Mutations in a minibinder against a Halobellus DUF7344 domain-containing protein

Target sequence: MVYSRNGADSSAERREDSEQLADDQLYQALASRTRRRLLFFLLDEKESTVETVATVLAGWNADETGSMSTAADRDKILLELSHNHLPRLEEAGLLSYDRQGGDLRIERLDPLLAALVSKSVDSERMPES

Starting binder, 63 residues: MEEDEIDELFYYLAHIPLFIKEKKDPEKINKYLKKVEKIFKKNFPNDPELEKLFEKFIKSFRR

Modelled complex:
């Protein structure tokens, strides 16, 4: 079984197809509300930091619950970003993550995926989408 | 778009290219295509640009 991929063919497929579109790991990375919000923010900003993203995401969570964001909320999200979300997004080729300085930069995203990320976040903000 | 539909959408989009590339079960490919189209029509019924992007996405894998 069954890993159907031939060992010699991956370079040819990269030249013809976008690796972002043909990688199961890429779409698994997009199957997270947190990661879609992170990408949505970076699609507009292009570059940011882990601390800024953590603050933005904590603010979104607080808005949803009608509460105020706390330092503990941001710290929890910061740890989740550093240990889970950002490594997954970087491994999928969606962003560059400099662990030393905490800098983030979005990579090119397939136009369909970018559109769907934006639409998924927009529909969260509208009661009737 | 509900959270369940968002997750389903990306799940289907993640697997269609794999099925096409591996030349597996064409019925499963068509099933997932129809599910994506249903979600698009439900949530974005007047978005021809999205439909164009989806067609380009699928076309890039059908060779």
């Amino acid at each position: 079984m069954v890993y159907s991929r031939n060992g010699a063919d991956s370079s040819a497929e990269r030249r013809e197809d976008s690796e972002q579109l043909a990688d199961d790991q890429l779409y698994q990375a997009l199957a997270s509300r947190t990661r879609r919000r992170l990408l949505f923010f970076l699609l507009d900003e292009k570059e940011s930091t882990v601390e800024t993203v953590a603050t933005v995401l904590a603010g979104w969570n607080a808005d949803e619950t009608g509460s105020m964001s706390t330092a503990a909320d941001r710290d929890k999200i910061l740890l989740e970003l550093s240990h889970n979300h950002l490594p997954r997004l970087e491994e999928a080729g969606l962003l560059s993550y400099d662990r030393q300085g905490g800098d983030l930069r979005i990579e090119r995203l397939d136009p369909l995926l970018a559109a769907l990320v934006s639409k998924s976040v927009d529909s969260e903000r509208m009661p009737e989408s | 778009m509900e959270e369940d539909e968002i997750d389903e959408l990306f799940y289907y989009l993640a697997h269609i290219p794999l099925f096409i590339k591996e030349k597996k079960d064409p019925e499963k490919i068509n099933k997932y295509l129809k599910k994506v189209e249903k979600i698009f029509k439900k949530n974005f019924p007047n978005d021809p640009e999205l439909e164009k992007l989806f067609e380009k996405f699928i076309k890039s894998f059908r060779r």

The site is largely helical. Target Tyr27, Leu30, Leu112 and Leu116 offer a hydrophobic surface, bordered by Arg36 and Lys119, which the binder meets mainly with helices 1 and 3. All structures and changes in binding are computed, and none has been confirmed by measurement. Each trial is made on, and compared with, the best design so far, the incumbent.

Trial 1. After Phe44 to Ile, the binder is predicted to hold the target more loosely than the incumbent does. In a binder loop, Phe44 rests against target Lys119, whereas the shorter Ile only grazes Lys119 and Leu116. The pose shifts and binder Asp47 loses its salt bridge to that lysine, suggesting that the ring supports this edge. The starting design stays.

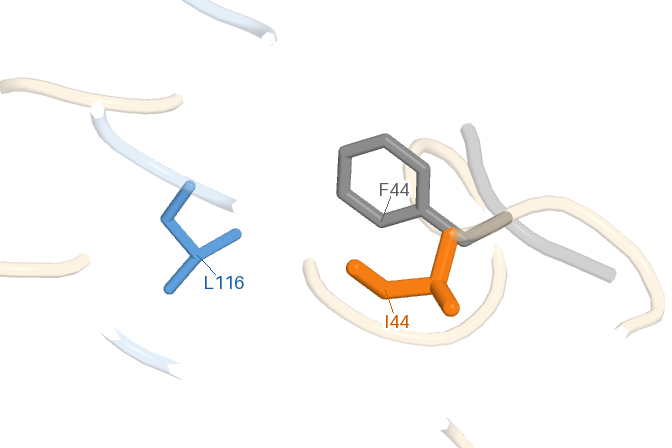
Phe44 to Ile near target Leu116, with the old side chain gray, the new one orange and target residues blue. Throughout, dashed lines are the polar contacts of just the one model drawn; only those that persist from model to model count as bonds in the text.

Trial 2. Lys21 to Pro with Leu53 to Val is predicted to weaken binding greatly. Binder Lys21 has no lasting target contact, while Leu53, in helix 3, touches target Pro111 and Leu112. The variant cannot be placed reliably and is dropped. Proline may disrupt helix 1, and valine may reach too little of the target, but the effects are not separated.

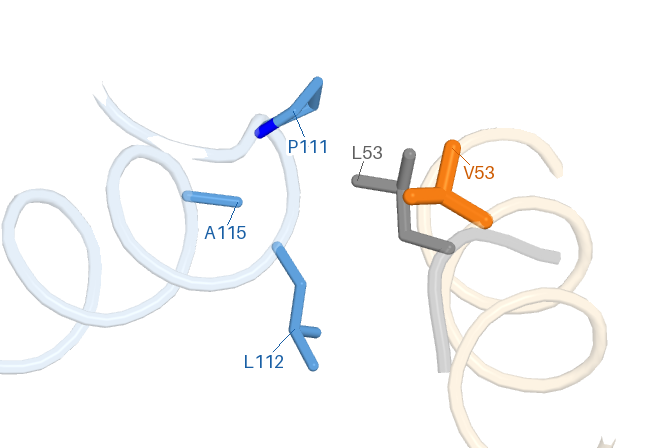
Leu53 to Val, overlaid on the earlier pose, with target Pro111, Leu112 and Ala115.

Trial 3. It would seem that Glu3 to Asp with Lys24 to Met leaves predicted affinity lower. In helix 1, the shorter acid trades a salt bridge with target Arg36 for one with Arg33, while binder position 24 stays out of steady contact. The pose moves and binder Ile6 also leaves Arg36, which may contribute. Neither mutation is kept.

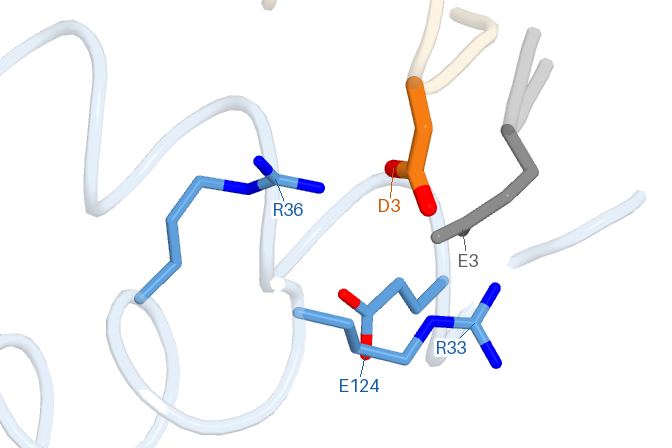
Glu3 to Asp with target Arg33, Arg36 and Glu124.

Trial 4. The expectation is that Asp7 to Tyr leaves binding about unchanged. This helix 1 position gives up its salt bridge to target Arg36 and instead lays a ring against target Tyr27 and Ala31. The new packing may offset the lost charge pair. The incumbent stands.

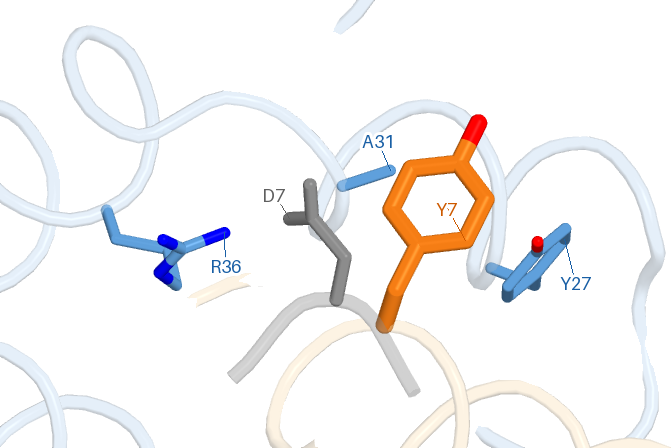
Asp7 to Tyr with target Tyr27, Ala31 and Arg36.

Trial 5. After Asp7 to Glu and Leu18 to Tyr, the modelled binder holds on more tightly. Glu7 lies against target Ala31 instead of pairing with Arg36. Farther along helix 1, Tyr18 brushes target Asp23, where Leu had no steady partner. These modest contacts do not clearly explain the gain or assign it to either mutation. Both are carried forward.

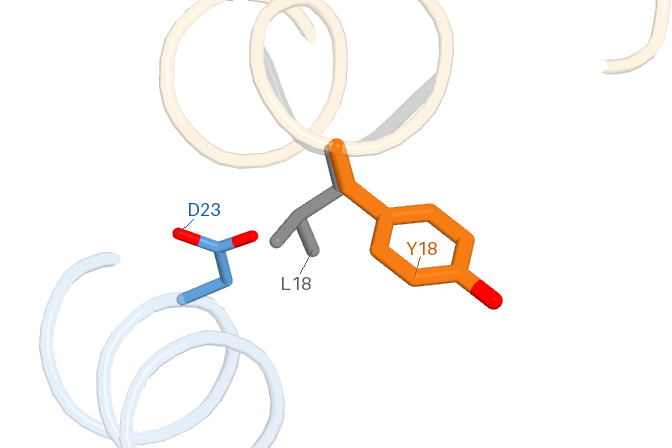
Leu18 to Tyr near target Asp23, with the old binder overlaid on the new pose.

Trial 6. Ile6 to Met has essentially no effect on predicted binding. Both side chains sit in helix 1 against target Arg36 and Ser120, so either nonpolar shape appears to serve, although binder Phe10 now also reaches Arg36. Ile6 is retained.

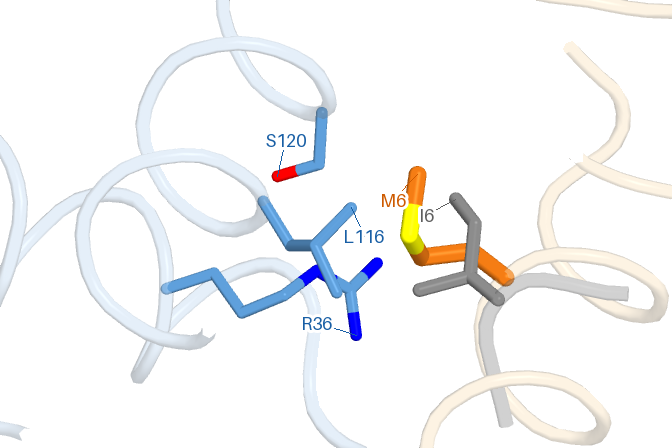
Ile6 to Met with target Arg36, Leu116 and Ser120.

Trial 7. Leu50 to Ile appears to leave computed affinity higher. This helix 3 residue keeps target Lys119 but releases Leu116, and the binder settles differently. Its Met1 gains a backbone-to-backbone hydrogen bond with target Ser123, Glu3 meets target Arg33, and Phe10 meets target Ala31, while some other hydrophobic contacts lapse. The benefit plausibly comes from this repositioning. Ile50 joins the incumbent.

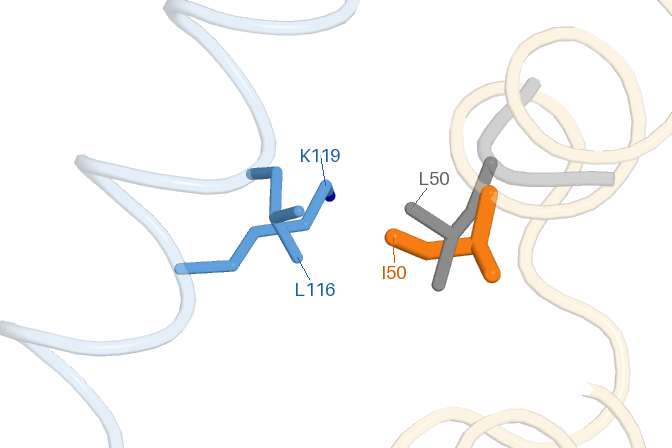
Leu50 to Ile with target Leu116 and Lys119, the old binder overlaid on the new pose.

Trial 8. Tyr32 to Lys with Lys56 to Glu is expected to weaken binding. Binder position 32, in helix 2, has no steady partner either way. Lys56, in helix 3, forms salt bridges with target Asp17 and Asp110 and lies along Leu21 and Leu112. Glu loses all of these, probably because it is repelled by the acids, and the pose shifts. The pair is discarded.

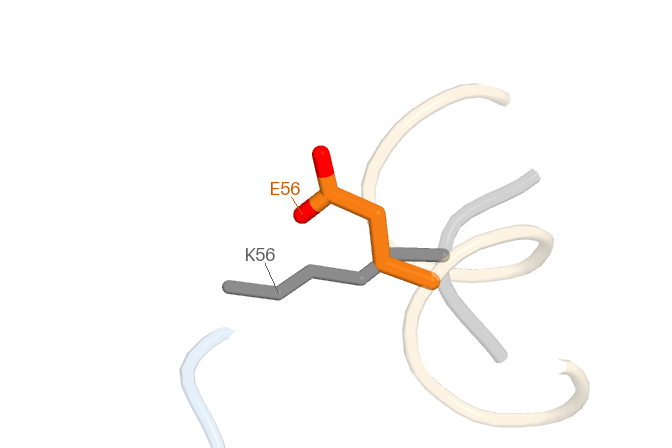
Lys56 to Glu, the old binder overlaid on the new pose, with no target residue close enough to draw.

Trial 9. After Glu3 to Gly and Leu53 to Thr, the predicted hold is far looser, and the variant is set aside. Glycine removes the side chain that pairs with target Arg36, and threonine puts a small polar group where leucine meets target Leu112 and Leu116. No dependable complex emerges, and either change could be responsible.

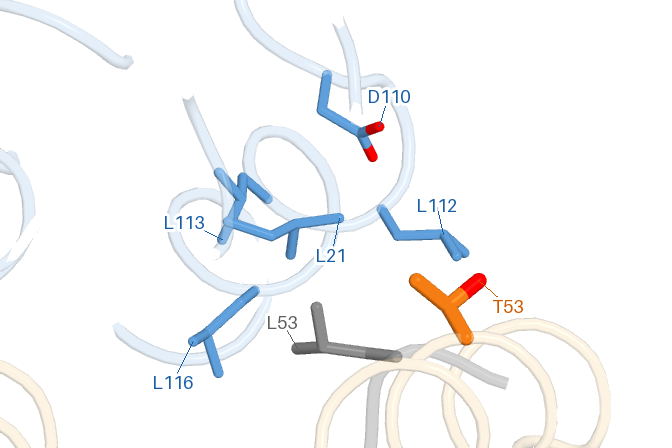
Leu53 to Thr, overlaid on the earlier pose, with target Leu21, Leu112, Leu113 and Leu116.

Trial 10. Tyr18 to Lys with Lys56 to Glu weakens predicted binding. In a different pose, binder Lys18 forms a salt bridge with target Asp23, replacing the tyrosine's contact with Asp24, while Glu56 again finds no steady partner. The charge reversal shared with trial 8 is the likely liability, although it is never tested alone. Neither mutation is kept.

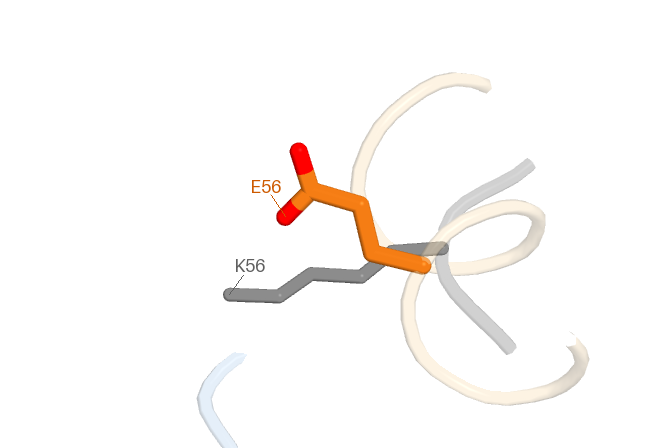
Lys56 to Glu, the old binder overlaid on the new pose, with no target residue within drawing range.

Trial 11. Leu53 to Tyr would seem to leave modelled affinity higher. Leucine touches target Leu112 and Leu116; tyrosine keeps both, extends to Leu21, Tyr27 and Leu113, and hydrogen bonds to Tyr27. A large ring with a polar tip apparently fills this hydrophobic patch better, consistent with the poor showing of the Val and Thr variants. Tyr53 is carried forward.

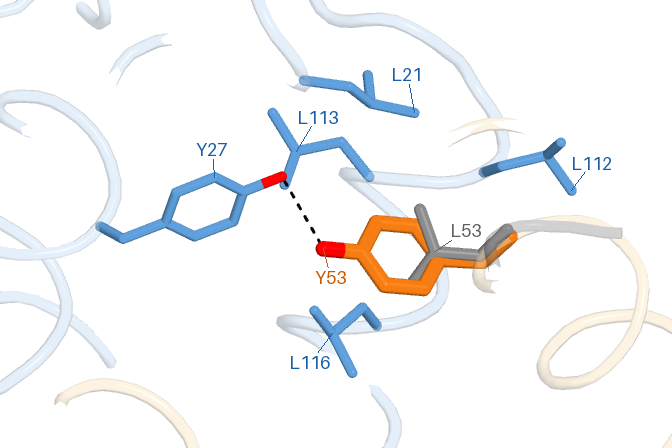
Leu53 to Tyr with target Leu21, Tyr27, Leu112, Leu113 and Leu116.

Trial 12. The expectation is that Glu49 to Asp with Phe57 to Ile weakens binding. Both lie in binder helix 3. Asp49 preserves the salt bridge to target Lys119 and adds contact with Ala115, but Ile57 only skims target Leu21 and Tyr27, where Phe sits against Tyr27. The lost ring is the more plausible cause. The incumbent stands.

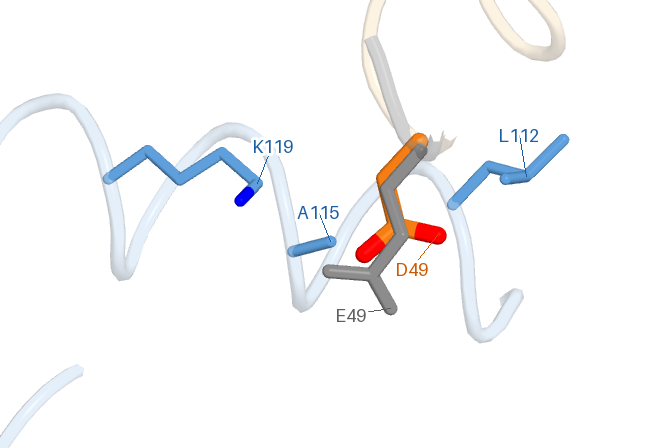
Glu49 to Asp with target Leu112, Ala115 and Lys119.

Trial 13. After Phe10 to Leu, the binder is predicted to hold on far more loosely. From helix 1, Phe10 spans target Tyr27, Leu30, Ala31, Arg36 and Leu116. Leucine keeps only Leu30 and Arg36, and the pose shifts. Hydrophobicity without the ring's breadth seems insufficient, and Phe10 stays.

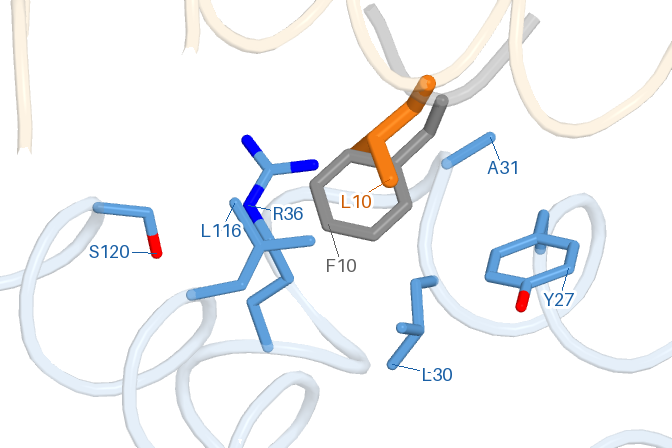
Phe10 to Leu with target Tyr27, Leu30, Ala31, Arg36 and Leu116.

Trial 14. Met1 to Val with Ser60 to Tyr weakens computed binding. In helix 3, Tyr60 makes fuller contact with target Ser18 and Ala22 than serine does. However, binder Val1 touches target Ser123 without the backbone hydrogen bond, and binder Glu3 loses its salt bridge to target Arg36. These losses may outweigh the added packing. Both mutations are dropped.

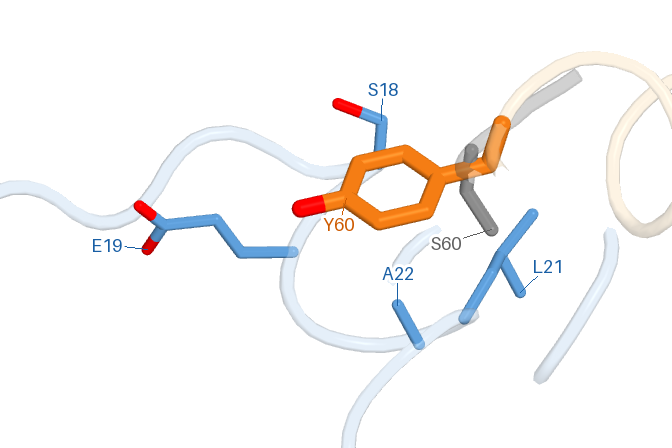
Ser60 to Tyr with target Ser18, Leu21 and Ala22.

Trial 15. It would seem that Phe57 to Leu leaves predicted affinity much lower. Like Ile, Leu only grazes target Leu21 and Tyr27, and binder Tyr18 also loses target Asp24. This single mutation supports a preference for an aromatic partner to Tyr27, though the contacts do not explain so large a drop. Phe57 is retained.

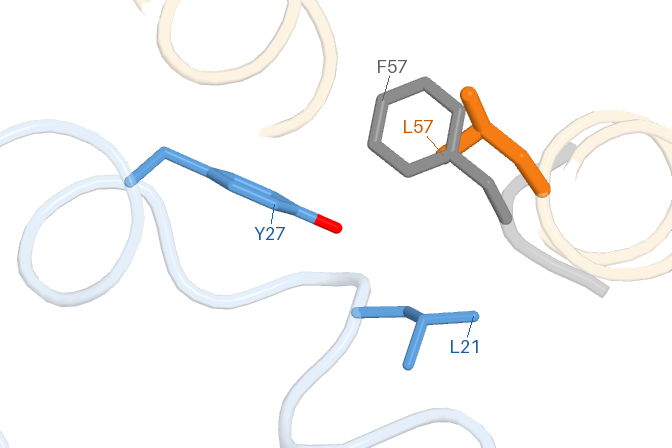
Phe57 to Leu with target Leu21 and Tyr27.

Trial 16. Glu7 to Asp is expected to weaken binding. Glu7 by now only brushes target Ala31, whereas Asp pairs with target Arg36 and hydrogen bonds to the Arg33 backbone. Yet it also approaches the like-charged target Glu124, binder Glu3 loses Arg36, and binder Met1 leaves target Ser123. The new salt bridge seems to displace an existing one. Glu7 stays.

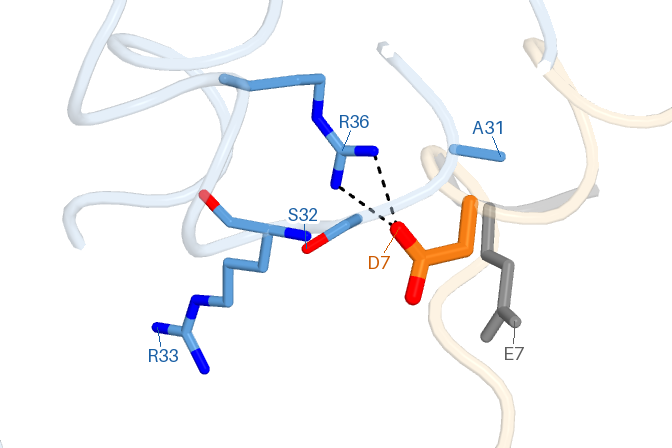
Glu7 to Asp with target Ala31, Arg33 and Arg36.

Trial 17. After Glu3 to Arg, the modelled binder holds on more loosely. The salt bridge to target Arg36 disappears, and a positive charge now sits near target Arg33. Binder Ile6 loses target Arg36, and Met1 its backbone bond to target Ser123. Repulsion probably outweighs any relief from removing an acid near target Glu124. The incumbent is kept.

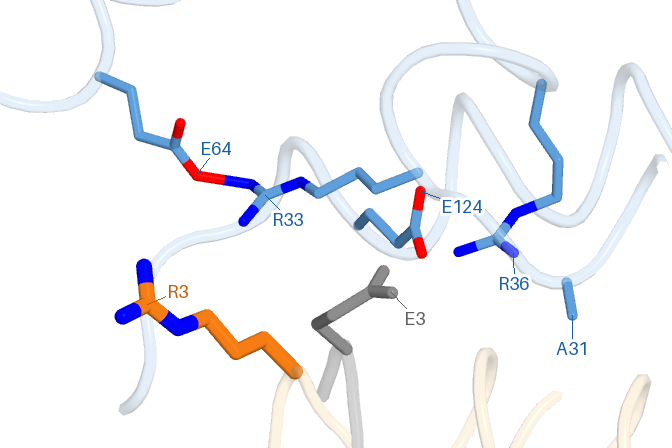
Glu3 to Arg with target Arg33, Arg36 and Glu124.

The best design is that of trial 11, carrying Asp7 to Glu, Leu18 to Tyr, Leu50 to Ile and Leu53 to Tyr. It is predicted to bind far better than the starting binder, with a confidently modelled interface.

Final sequence: MEEDEIEELFYYLAHIPYFIKEKKDPEKINKYLKKVEKIFKKNFPNDPEIEKYFEKFIKSFRR

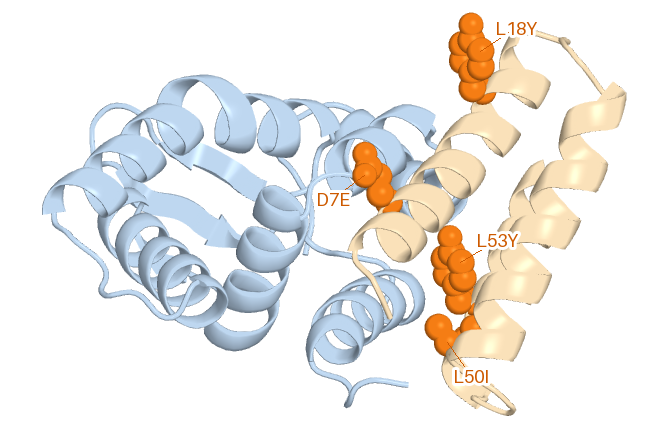
The final complex, with the target pale blue, the binder pale orange and side chains that differ from the start as orange spheres.

The predictions favor aromatic binder residues around target Tyr27 and the neighboring leucines: Phe10, Phe57 and Tyr53, whose hydroxyl can add a hydrogen bond. Beside target Lys119, they favor binder Phe44 and Ile50, with Asp47 and Glu49 supplying salt bridges. Charge should complement the rim, with binder Glu3 facing target Arg36 and, on less direct evidence, binder Lys56 facing target Asp110. Binder position 6 accepts Ile or Met, and in the final design position 7 does better with Glu than Asp. The predictions argue against replacing the interface rings with smaller aliphatic side chains, reversing the rim charges, or adding a contact at the expense of those held by binder Met1 and Glu3.